# Nanobody substitutions against bacterial steroid delta-isomerase

Target, steroid delta-isomerase: MTDGASQGAMKAALQAYVDGINRGDAQAVIALFADDAVIEDPVGTPPKRGREIIDWFHQAVAMGAHLVPIGPPRGSHGNAAALAFIVTTDWEGERTSIHSLDTCLFDGMGKIVELKG

Starting nanobody, numbered sequentially along its chain: EVQLLESGGGEVQPGGSLRLSCAASGFTFSNAAMHWYRQAPGKQREWVSTITSSGKKTYASSVKGRFTISRDNAKNTLYLQMSSLRAEDTAVYYCAKHGDPFYFGGDNNYWGQGTLVTVKP

This is the structural model for those sequences.
Amino acid sequence: MTDGASQGAMKAALQAYVDGINRGDAQAVIALFADDAVIEDPVGTPPKRGREIIDWFHQAVAMGAHLVPIGPPRGSHGNAAALAFIVTTDWEGERTSIHSLDTCLFDGMGKIVELKG
Amino acid sequence: EVQLLESGGGEVQPGGSLRLSCAASGFTFSNAAMHWYRQAPGKQREWVSTITSSGKKTYASSVKGRFTISRDNAKNTLYLQMSSLRAEDTAVYYCAKHGDPFYFGGDNNYWGQGTLVTVKP
Repeated sequence: MTDGASQGAMKAALQAYVDGINRGDAQAVIALFADDAVIEDPVGTPPKRGREIIDWFHQAVAMGAHLVPIGPPRGSHGNAAALAFIVTTDWEGERTSIHSLDTCLFDGMGKIVELKG
Repeated sequence: EVQLLESGGGEVQPGGSLRLSCAASGFTFSNAAMHWYRQAPGKQREWVSTITSSGKKTYASSVKGRFTISRDNAKNTLYLQMSSLRAEDTAVYYCAKHGDPFYFGGDNNYWGQGTLVTVKP
């Protein structure tokens, strides 16, 4: 029996993702992911797993990544949720930014098993 | 062409110190974020430390308080001062230049050849 995360739980996890990045807490962000999770960000790049995910978020925090949501997290009737945001960084003394959309799939414990950006 | 040449590795006793250097060329060093990574035998390469172009320093929890990253932009050189070394610090240490500022995977980096640090019991 699959027992998917509720829409509220998925939305809360995406909010925690934003909050963790923005306060520089890579461990809090990493904790949102299942052990077997996969990140493909941007879509079309090699998927990242395990230690690669851990290092991804430590580098994102180290580079000063900051997320500005564009609207609230969006749920679904299934195990998918999404969030649109602007990513900014200020690592060369100049701010640069991109617009991104992340889609996430969740397991029955409310952990992210797949993130695509 | 980006070139990164690490040096300063060697054998050291537990509790000892080493300073690693990375000579950089082929890019505007002062504009780049730079990293140290390490790879222990039989393990995946892991992030150790980052210094941004503005000088902000961050560290993996396993090395915080023992390692200090620094840069000398006049000499195009990245440094890692390691102290209180432990057996688990034994690894090949890699200098890396960050590529795309919005991509955080290790395949975004330009890598040096590495320098071996061995902490003998």

All structures and effects described here come from computation, not from experiment.

## 1. F104->Y

What does F104->Y, in the binder's CDR3, do to the starting reference?

Result: Predicted binding is reduced. F104 lies against target W56, Q59, A60 and M63, whereas the mutant has no reliable pose. This largely nonpolar helical surface may have no place for an added hydroxyl.

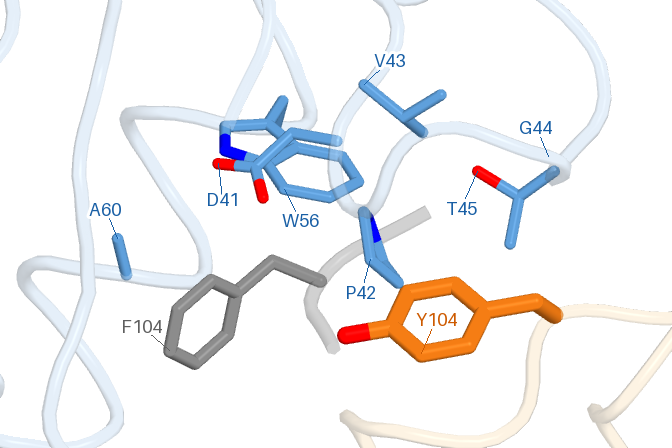
F104->Y on the reference pose near target D41, P42 and W56, with the old side chain gray, the new orange and the target blue. In every panel, a dashed line is a polar contact in that particular model; the text follows the consensus of the predictions, so the two can differ.

## 2. N31->R and H98->R

How do N31->R in CDR1 and H98->R in CDR3 fare together?

Result: Predicted binding is improved, and this mutant becomes the reference. R31 keeps the contact with target E92 and adds a backbone hydrogen bond to target G93. R98 stays against target M63 and trades a hydrogen bond to Q59 for packing on W91, a ring that suits arginine's flat end. Other contacts shift too, and neither substitution can be credited alone.

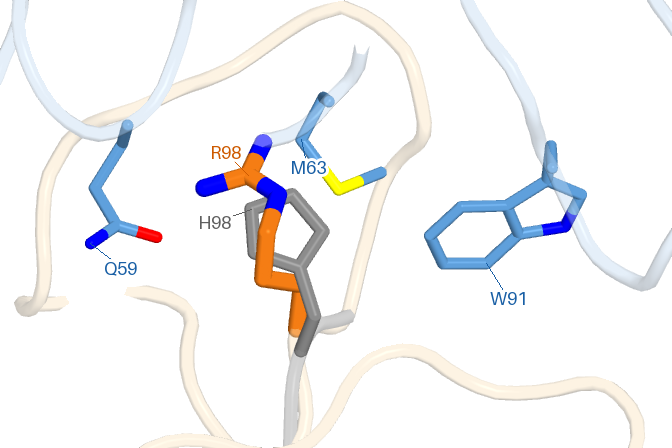
H98->R with target Q59, M63 and W91.

## 3. F104->P

What follows from F104->P in CDR3?

Result: This is expected to hurt greatly. The phenyl ring spans target W56, Q59, A60, M63 and T89, and the mutant cannot be placed confidently. Proline probably fills too little space while also constraining the backbone.

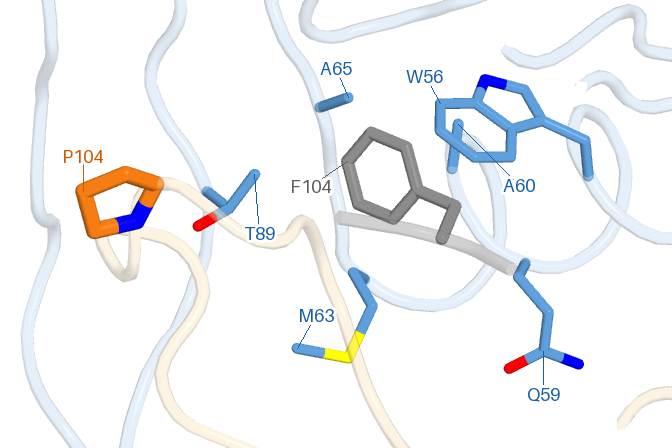
F104->P on the reference pose beside target W56, A60 and M63.

## 4. T50->V and D100->M

Does pairing T50->V in CDR2 with D100->M in CDR3 help or hurt?

Result: Predicted binding is sharply reduced, leaving the pose uncertain. T50 hydrogen-bonds to target Q59 and rests on A62, while binder D100 only grazes target W91. Valine's lack of a hydroxyl could explain the loss, but methionine may contribute.

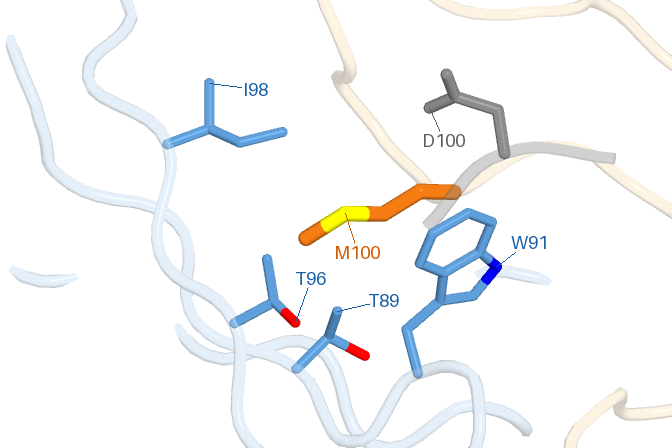
D100->M near target T89, W91, T96 and I98.

## 5. R98->T and F102->W

What happens when CDR3 takes both R98->T and F102->W?

Result: The pair is expected to hurt. R98 contacts target M63 and W91, and binder F102 covers target strand residues V87, T89, T96, S97 and I98. Threonine may be too short or tryptophan too bulky, but there is no dependable structure to decide.

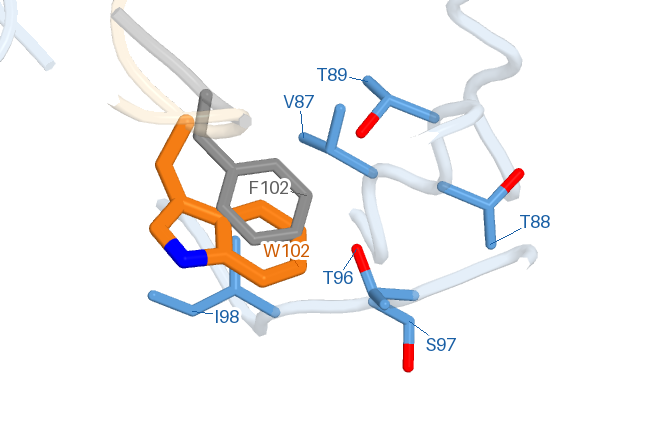
F102->W against target V87, T89, T96 and I98.

## 6. D100->L and D107->V

How do the CDR3 substitutions D100->L and D107->V compare with the reference?

Result: Predicted binding is greatly reduced, and no clear pose emerges. D100 makes little contact, but D107 forms a salt bridge with target K48 that valine cannot. Losing that charge pair is a plausible cause, though it is not tested alone.

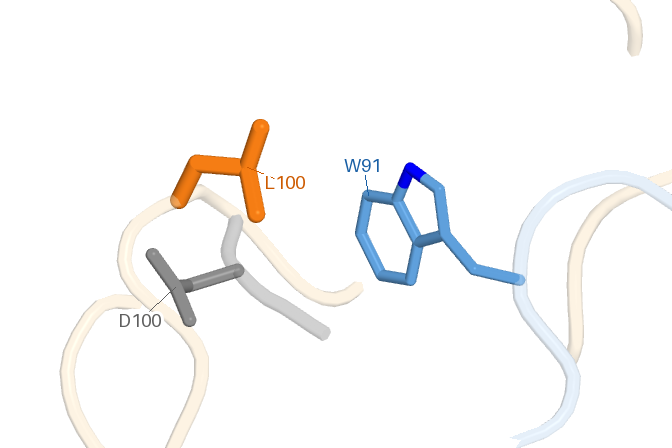
D100->L on the reference pose near target W91.

## 7. Y103->M

What is the effect of Y103->M in CDR3?

Result: It is expected to hurt badly. Y103 sits against target D41, P42, T45 and W56 and hydrogen-bonds to K48. Flexible, nonpolar methionine may suit this partly charged site poorly, although the mutant's placement is too uncertain to tell.

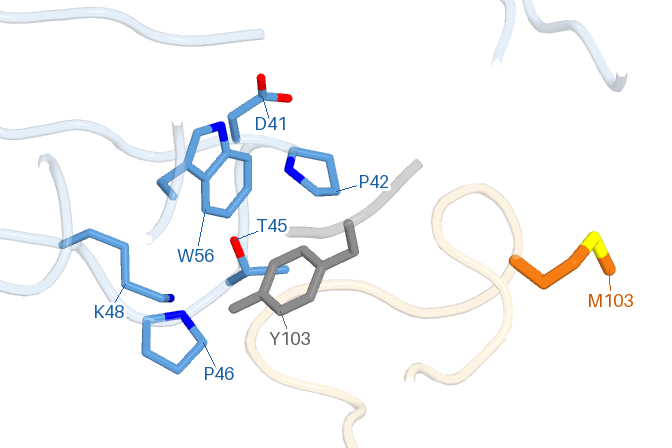
Y103->M on the reference pose among target D41, P42, K48 and W56.

## 8. D100->P and Y103->T

What do D100->P and Y103->T do together in CDR3?

Result: Predicted binding is strongly reduced, with no trustworthy pose. Branched threonine may fit poorly where tyrosine meets target P42 and W56, or proline may bend the binder's loop near target W91 unfavorably.

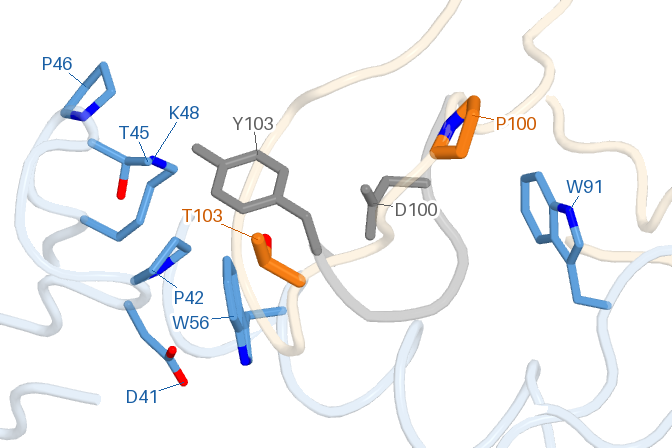
D100->P and Y103->T on the reference pose near target P42, K48, W56 and W91.

## 9. D100->S and Y103->N

What do D100->S and Y103->N do at the same positions?

Result: The pair is expected to help and joins the reference. S100 still only brushes target W91. N103 keeps target P42 and W56 but gives up D41, T45 and the K48 hydrogen bond. Elsewhere, binder Q44 gains packing and a backbone hydrogen bond at target R51, and binder D107 reaches target P46. Tyrosine is thus dispensable here. The smaller polar pair may let the binder settle differently, with each residue's share unknown.

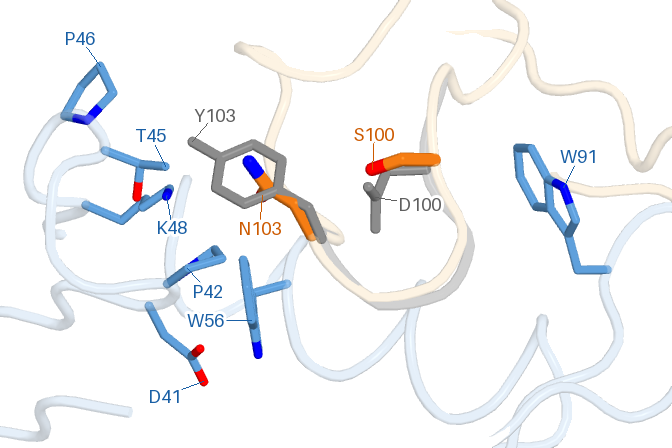
D100->S and Y103->N near target P42, K48, W56 and W91.

## 10. F104->K and G105->W

How does the design respond to F104->K with G105->W in CDR3?

Result: Predicted binding is much reduced, and the complex cannot be modelled confidently. Lysine brings a charge to the nonpolar patch around target W56 and M63. Tryptophan adds bulk where glycine just skims target K48 and W56. Either could be responsible.

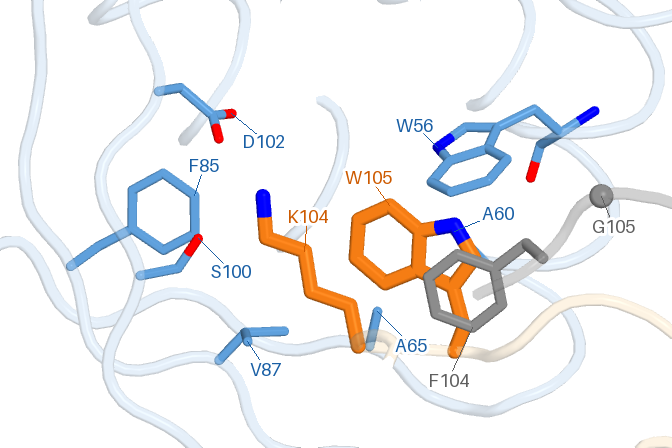
F104->K and G105->W on the reference pose near target W56, A60, F85 and V87.

## 11. N109->M

Does N109->M, late in CDR3, help or hurt?

Result: Predicted binding is improved, so M109 is carried forward. N109 has no stable target contact, and methionine only grazes target Q59. The contacts do not explain the gain.

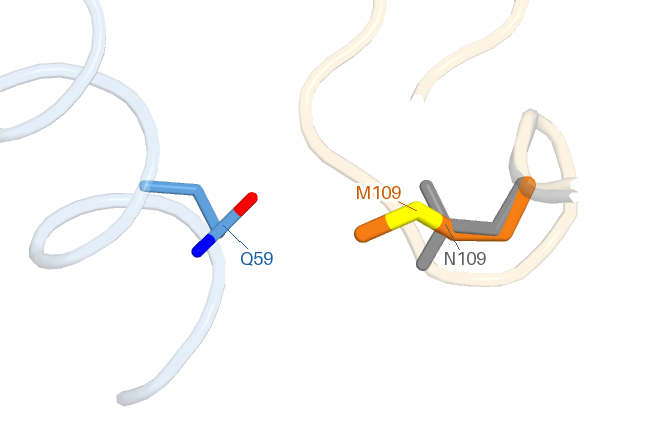
N109->M beside target Q59.

## 12. F104->Y

What does F104->Y do in the current reference's CDR3?

Result: Here it is expected to hurt severely. F104 still lies against target W56, Q59, A60, M63 and T89, and tyrosine again yields no reliable pose. A loss in two backgrounds suggests that the site itself disfavors the hydroxyl.

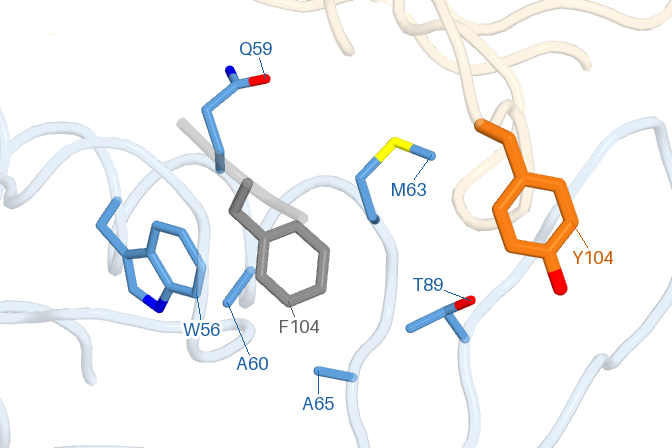
F104->Y on the reference pose beside target W56, Q59, M63 and T89.

## 13. T50->H

How does T50->H in CDR2 fare?

Result: Predicted binding is greatly reduced. Histidine keeps the contact with target A62 but loses the hydrogen bond to Q59. Binder N103 also leaves target W56, while binder R98 gains target M63. The larger ring apparently cannot reproduce the bonding geometry of threonine's hydroxyl.

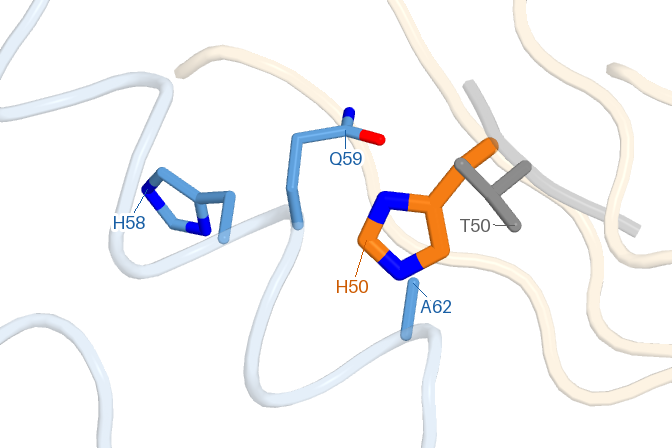
T50->H with target H58, Q59 and A62.

## 14. F102->V

What follows from F102->V in CDR3?

Result: A large reduction in binding is predicted, and the pose becomes uncertain. Valine is also hydrophobic, but probably too small to replace a ring that spans target V87, T89, T96, S97 and I98.

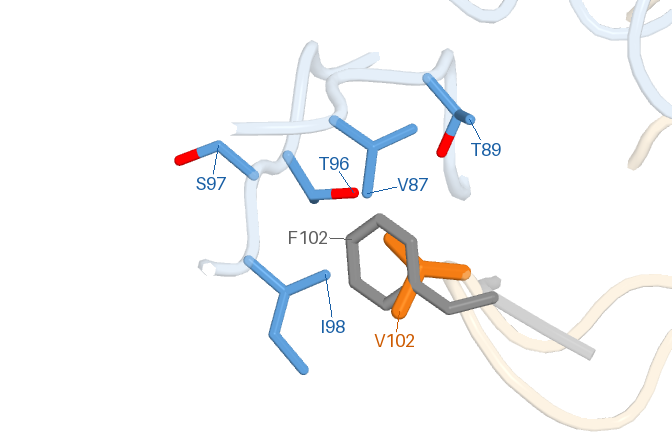
F102->V against target V87, T89, T96, S97 and I98.

## 15. G106->P

What is the effect of G106->P in CDR3?

Result: It is expected to help, and the mutant becomes the reference. Glycine makes no lasting contact, whereas proline rests against target E52. Binder Q44 also gains a hydrogen bond to the backbone of target R49. Besides adding surface, proline may stiffen the loop in a useful shape.

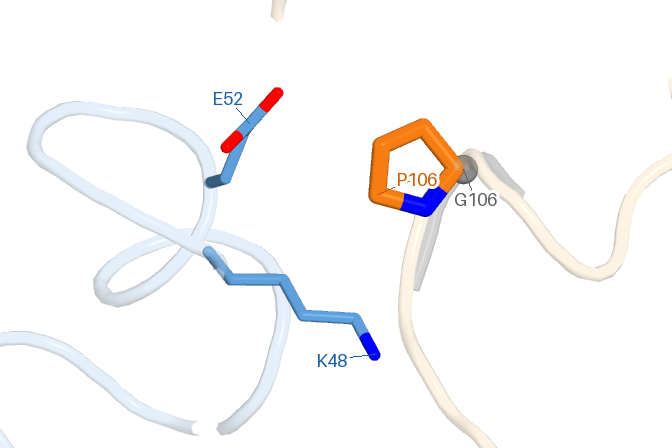
G106->P near target K48 and E52.

## 16. T50->G and T52->W

What happens when CDR2 takes T50->G and T52->W?

Result: Predicted binding is sharply reduced. Glycine loses both of threonine's target partners, Q59 and A62, although binder W52 now presses on A62, which T52 only brushed. Binder A33, H35 and W47 lose target M63, Q59 and H58, respectively, while binder R98 gains M63. The new packing seems unable to offset these losses along the helix.

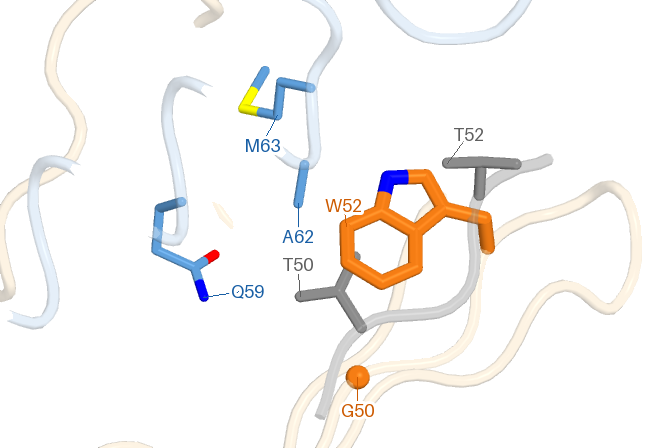
T50->G and T52->W with target Q59, A62 and M63.

## 17. P101->L and F102->L

How do P101->L and F102->L in CDR3 compare with the reference?

Result: Together they are expected to hurt. L101 keeps target W91 and adds T96 and I98, but binder L102 holds only target V87 and I98. Binder F104 also loses target T89. Two leucines seem to cover these strands less well than proline and a flat ring.

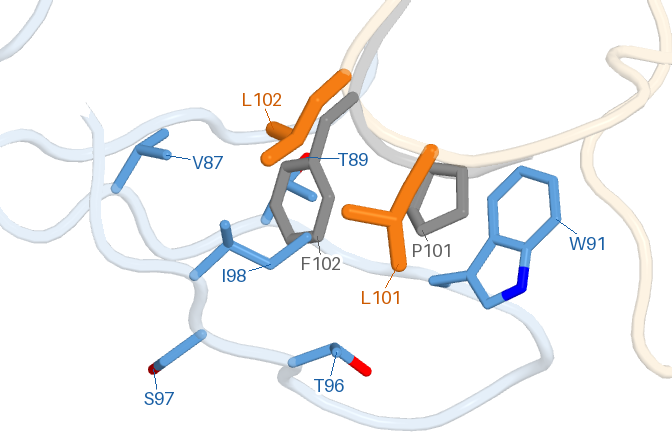
P101->L and F102->L against target V87, T89, W91 and I98.

## What the target wants

Best design overall: EVQLLESGGGEVQPGGSLRLSCAASGFTFSRAAMHWYRQAPGKQREWVSTITSSGKKTYASSVKGRFTISRDNAKNTLYLQMSSLRAEDTAVYYCAKRGSPFNFGPDNMYWGQGTLVTVKP

It carries N31->R, H98->R, D100->S, Y103->N, G106->P and N109->M. Its predicted binding is greatly improved over the start, and its interface is modelled confidently.

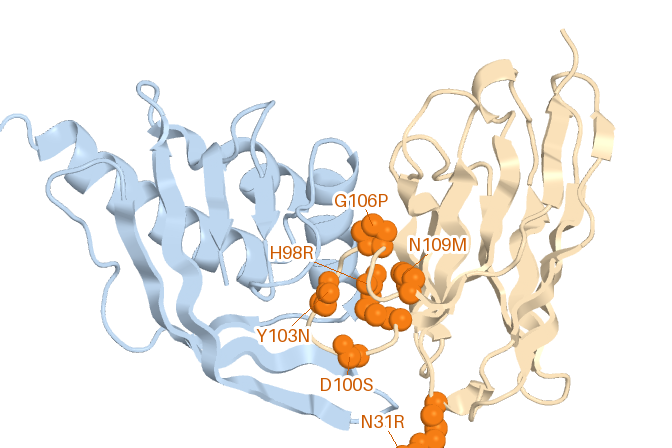
The final complex, with the target pale blue, the binder pale orange and the substituted side chains as orange spheres.

The predictions favor two phenylalanines in the binder's CDR3: F102 on the target strands around V87 and I98, and F104 on the target helix from W56 to M63. Polar contacts surround them. Binder H35, T50 and R98 all hydrogen-bond to target Q59 in the final model, and binder E46 and D107 form salt bridges with target R51 and K48, respectively.

The predictions also favor arginines at binder positions 31 and 98 and small polar residues at 100 and 103, each supported only as a pair, along with proline at 106 and methionine at 109. They argue against shrinking F102, putting tyrosine or proline at 104, methionine at 103, or replacing T50. Nonpolar residues at 100, lysine at 104 and loss of the charge at 107 look unfavorable too, though each is seen only alongside another substitution.